The target was a GCN5-related N-acetyltransferase from the Rhizobium/Agrobacterium group.

Target sequence: MERQFDGFLTCCPNPSDTEGSGIRDRVQRGRTSLRYFLGDDLRRSRFFANSVNDDRIIAIKSGDEMIGYAAFYLRGKGPLSPAFPAFLSEYGLLKGFGNFLLFKATEPRVNASTLYIYNINVDAKQRGKGAGSALIDAISDLAAMNGCTSVKLQVAAHNRAMILYLKKGFVVTGAMKMRWLKRFFPFECLVDMELRLEPAKVVAVSVVVETVPEAA

Starting minibinder: MTLEEAEKEGLEKMDRLLDELGREKIKRAVVTVYELPNGYVAFRFRFRYKENGKIYVKDIFLDKKLN

This is the structural model for those sequences.
């Protein structure tokens, strides 16, 4: 996916496009909340290395440099999908089974008409220059192209990104406080937000190249 | 921009993208034109191609303001 907004280019990476950029490494770590049962950043990165879904990631570039990404769930598929055997292989039979169940339990549950933003990451030196806004716009347009009627996310109440989401038209739909568990949850309150959309209308489809595979 | 103009622009961009990617590697290329709620037209250029013995799918998106 490639989009130009305010001097930024958003694209859907593939493995050969993102090798050496460091974006894939960051995606492989998942959310920080996973560290409570799946281990530290290094272990999670190794665990997820073969389970990244590139079609659930939008990268953003400034010039030739990839400077951030957004990852999302759409129709039950998110950016990371390790298979059950991988859990057993990495964590053993009992802990692997438990970790699998907990991983599935922590996945966002949204209907087919909702795109859920898993996370947004912009390099520190590029923050405050509109890259986050461009990623939100790109994800929202992608959601509309896929027939979605809403985009949802969860953000810490103290996170400055909430200001950006409100400016983009997201509204608060719920909140959860985690005050007693600050040691295990770095956010004091998590806020659920939703942006309502109208789906994009398909107006033309053109198959320009179609090659019939020959027998192997 | 009319539907015909949008489709024509999409096809012209697809031709350029095919040249950039290498036409011999491309097994399927599809252009989809969308009308977005915000008054933009969006294009999805979807390619299925082979590189180093592996098959990949790549999407490229563009949008333009209609009026």

Every structure and binding outcome here was predicted by a model, not measured.

The first mutant combined E7Y, Y56N and D59F, and the model output was impaired binding. In the parent, binder E7 on the first helix had packed on target A204 and hydrogen-bonded to S206, while binder Y56 rested on target P15. The mutant had no reliable pose, so the cause stayed open.

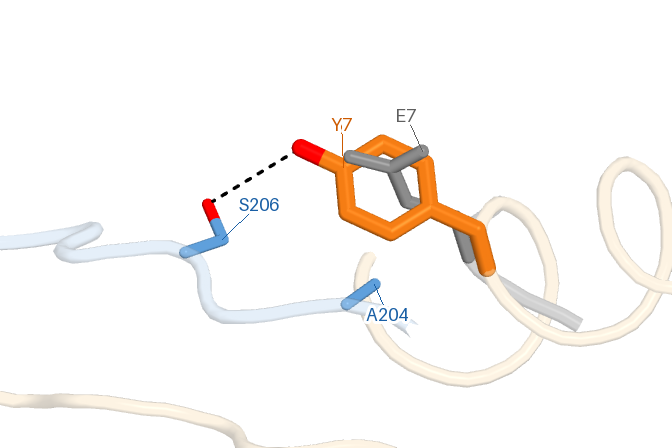
E7Y beside target A204 and S206, with the old side chain gray, the new one orange and target residues blue. Each close-up shows one of several predicted models, with close polar atoms joined by dashes; the text counts only contacts that most of the models share.

The model suggested that R28Q with A29P left affinity lower than before. Binder A29, in the first strand, had made backbone hydrogen bonds with target V208 and V209, whereas R28 only grazed the target. Proline lacks an amide hydrogen and plausibly disrupted that pairing, though the complex was too uncertain to tell.

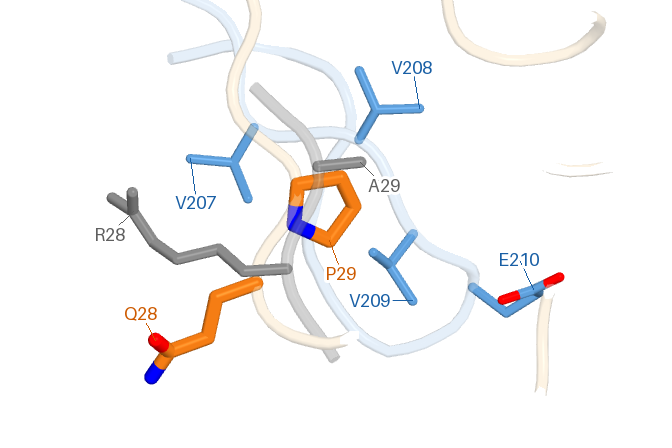
A29P and R28Q with target V207, V208, V209 and E210.

With L36Y and Y56R, the predicted grip loosened. Binder L36, in the first strand, had leaned on D141 of a target helix, and Y56 on target P15. Both replacements changed shape and polarity, but no trustworthy pose showed their effects.

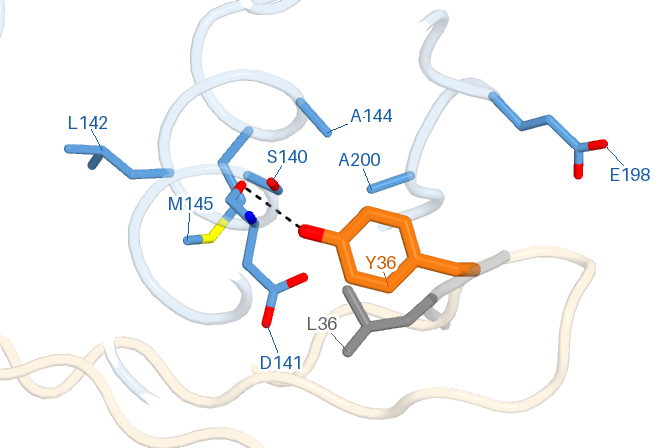
L36Y near target D141, M145 and their neighbors.

For M14S, L18Y and L62V, the model returned impaired binding. Binder helix residues M14 and L18 had covered target V208 and V209, while L62 hardly reached target E2. Disturbing that greasy cover may have hurt, although the model could not place this mutant with confidence.

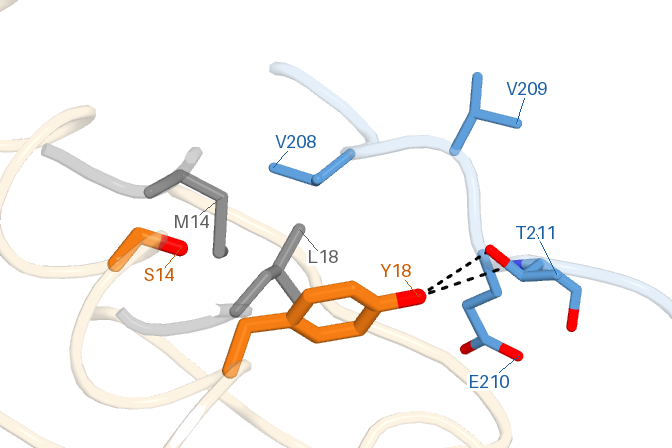
L18Y and M14S with target V208 through T211.

E35I, D59Y and D63Y left predicted affinity below the parent's, again without a dependable pose. Binder E35 had paired through its backbone with target K201, and D59 had brushed target C12. Binder loop residue D63 had formed a salt bridge with target R3, which tyrosine could not reproduce.

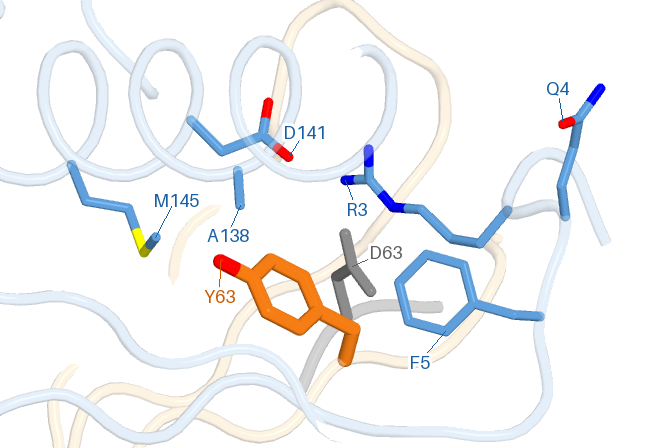
D63Y among target residues including R3, D141 and M145.

The modelled hold of the L3N, L36Y mutant slackened. Binder L3 had packed on target V203, a poor partner for polar asparagine. No clear pose emerged, and although L36Y had now appeared in two losing mutants, it had company both times.

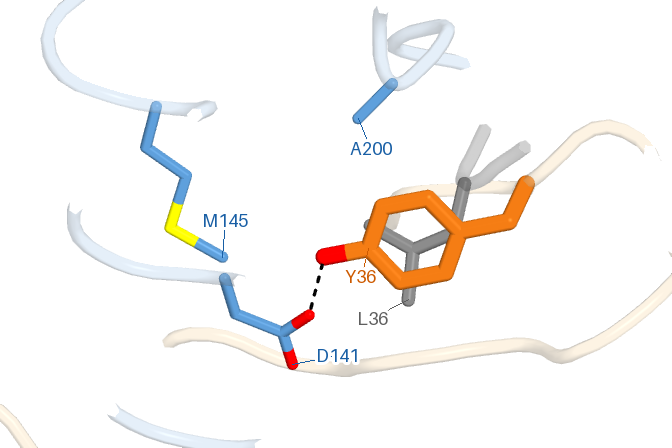
L36Y with target D141, M145 and A200.

For Y34F with F61K, the model gave greatly improved binding, and this mutant became the parent. Binder F34 kept tyrosine's contacts with target M145, A200 and V202. In the third strand, binder F61 had packed on target L142 and M145; K61 instead formed a salt bridge with D141, packed on M1 and made a backbone hydrogen bond with E2, despite the like charge of R3 nearby. The pose shifted, bringing binder R44 onto target M145 while binder L18 left target V209. The new charge pair was a plausible source of the gain, but neither substitution was tested alone.

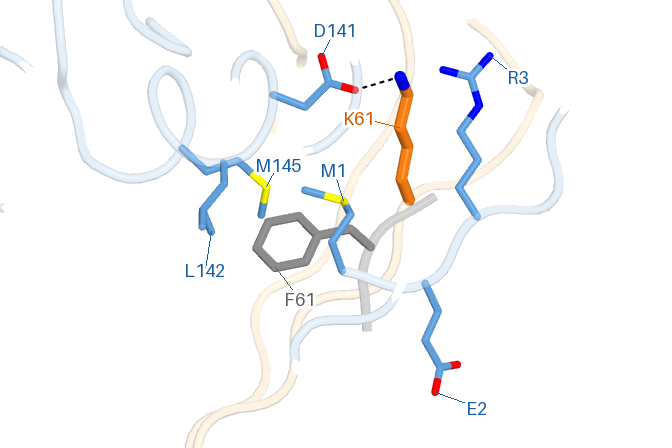
F61K with target M1, E2, R3, D141, L142 and M145.

The model suggested that Y56N, K61E and D63Q left affinity far lower. Binder position 56 lost its contact with target N14. Binder E61 and Q63 both touched the target's N-terminus and M145 in a shifted pose, but the salt bridges to target D141 and R3 were gone. The new contacts apparently could not replace those charge pairs.

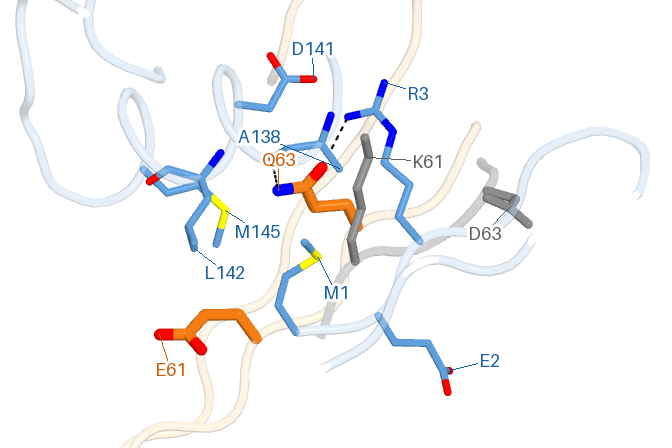
K61E and D63Q near target R3, D141 and M145, with the old binder laid onto the new pose.

With F34N, N38S and Y49M, the predicted grip tightened, and all three were carried forward. Binder N34 still packed on target M145 and V202, though no longer on A200, and binder T32 gained contact with target V205. Neither S38 nor M49 of the binder touched the target steadily. An aromatic ring at 34 was evidently dispensable, but the contacts did not clearly explain the gain.

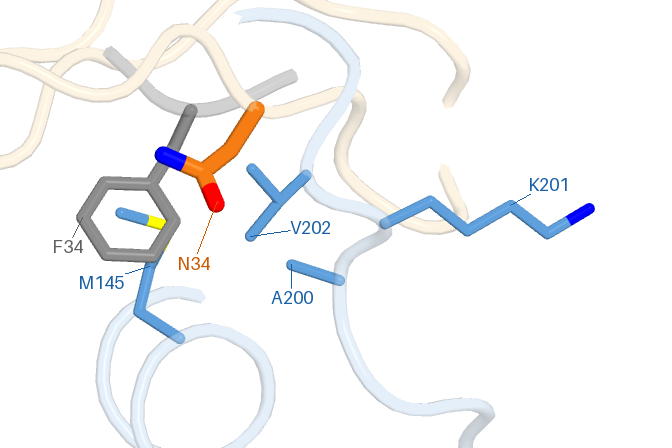
F34N with target M145, A200, K201 and V202.

The output for E7A, N34S and F43Y was severely impaired binding. Binder A7 and S34 only skimmed the sites where their predecessors had packed, target A204 for one and M145 and V202 for the other. Binder Y43 made no steady contact. The pose moved and packing along the first strand thinned, perhaps because the shortened side chains left gaps.

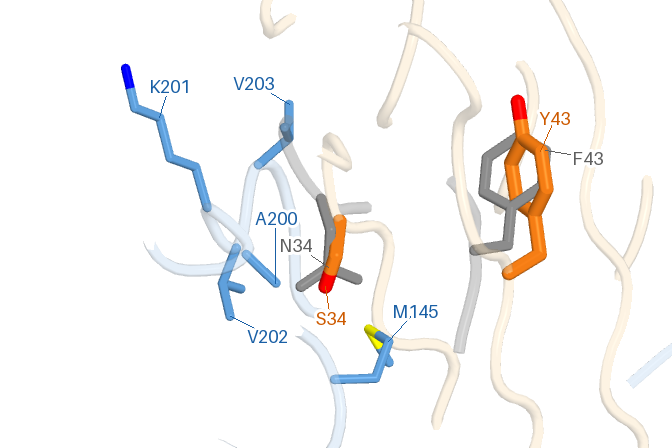
N34S and F43Y with target M145 and A200 through V203.

V30L with N34Q left computed affinity much lower than before. Binder L30 packed on target V207 just as valine had, while Q34 kept target V202 but traded M145 for A200. Farther away, binder D63 lost its salt bridge to target R3. Either longer side chain might have unsettled the fit.

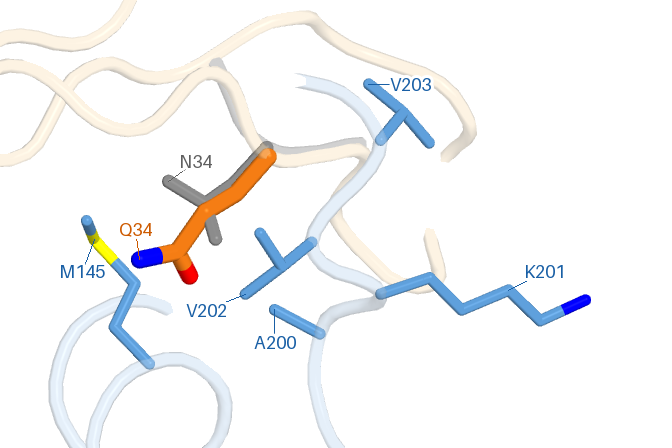
N34Q with target M145 and A200 through V203.

The predicted grip of the R23W, D63E mutant loosened. Binder loop residue 23 exchanged a salt bridge with target E210 for packing on V208 and V209. Binder E63 failed to hold target R3, and binder K58 lost target E2. The added hydrophobic contact seemed poor compensation for the lost salt bridges.

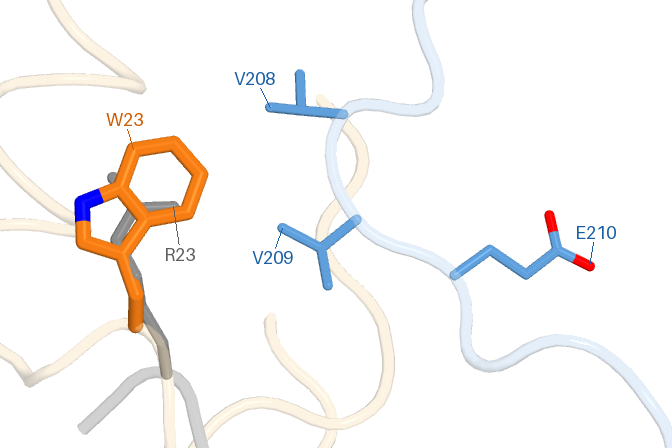
R23W with target V208, V209 and E210.

For R28M with D63E, the model reported sharply impaired binding. Yet binder M28 packed on target V207 as arginine had, and this time E63 kept the salt bridge with target R3. The contacts did not account for the drop.

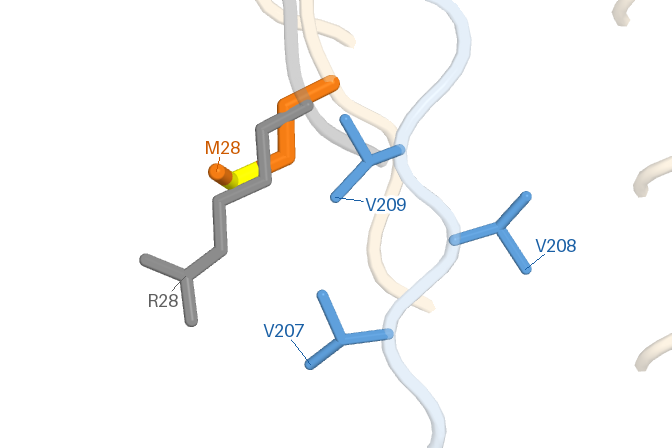
R28M with target V207, V208 and V209.

The model suggested that L18F and L36Q left affinity far below the parent's. Binder position 18 moved from target E210 to V208. Binder Q36 stayed on target D141 and M145, though an amide probably suited methionine less well than leucine had. Binder S38 gained hydrogen bonds to target D141, but binder N34 and R44 lost target V202 and N146, respectively.

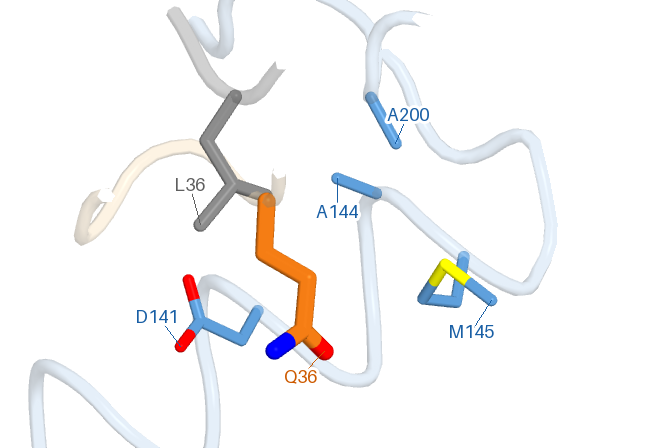
L36Q with target D141, A144, M145 and A200.

With N34Y and K61Q, the modelled hold weakened greatly. Binder Y34 regained target A200, but Q61 kept only packing on target R3, losing the D141 salt bridge and the backbone bond to E2. Since an aromatic 34 had done well alongside K61, losing the lysine was the likelier cause.

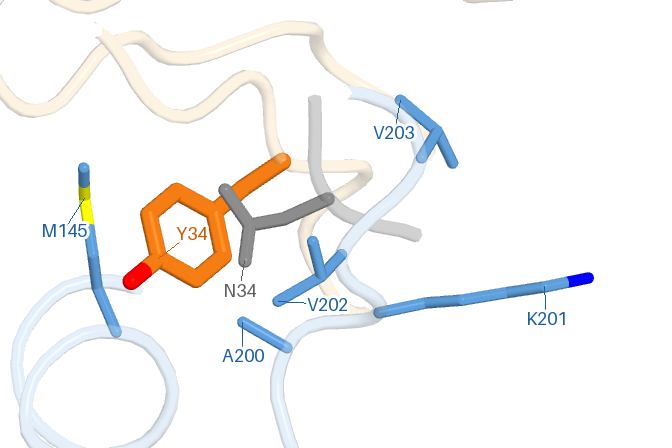
N34Y with target M145 and A200 through V203.

The output for K27L, V33L and K58R was essentially unaltered binding, and the parent was retained. Binder L33 preserved valine's backbone bonds and packing with target V203 and A204, and R58 preserved the salt bridge to target E2. Binder L27 added hydrogen bonds to target T211, perhaps offset by packing lost at target V203 and V205.

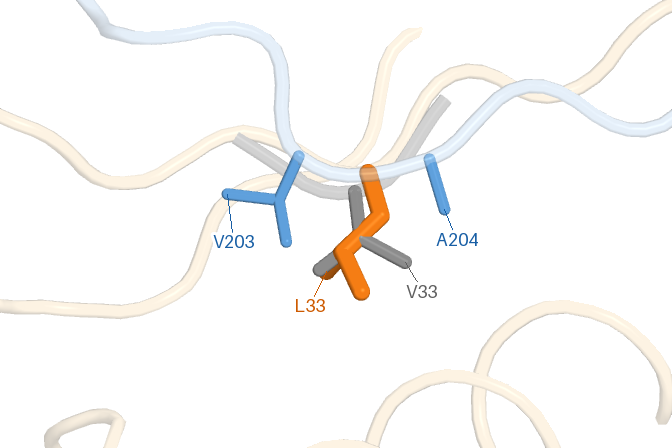
V33L with target V203 and A204.

The best design therefore carried Y34N, N38S, Y49M and F61K. It had a confidently modelled interface and was predicted to bind far better than the start.

Final sequence: MTLEEAEKEGLEKMDRLLDELGREKIKRAVVTVNELPSGYVAFRFRFRMKENGKIYVKDIKLDKKLN

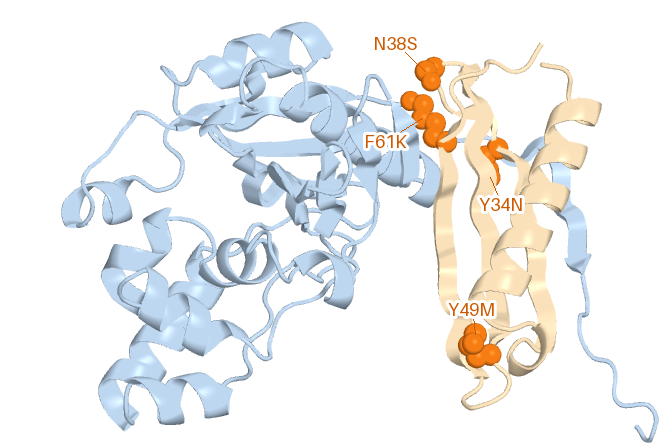
The final complex, with the target pale blue, the binder pale orange and side chains that differ from the start as orange spheres.

Overall, the predictions favored a binder strand paired with the target's valine-rich strand from K201 to V208, using the backbones of binder residues 29, 31, 33 and 35. Hydrophobic side chains at binder 3, 30 and 33 covered target V203, V207 and A204. Around target M145, the favored arrangement was asparagine at binder 34, leucine at 36, alanine at 42 and arginine at 44. Matched charges completed the interface: binder K61 with target D141, D63 with R3, R23 with E210, and lysine or arginine at 58 with E2.

The changes to avoid were proline in the pairing strand, an acidic or neutral replacement for K61, serine or glutamine at 34, tyrosine or glutamine at 36, and replacing D63, even with glutamate. Each came bundled with other substitutions, so these were trends in the predictions rather than isolated effects.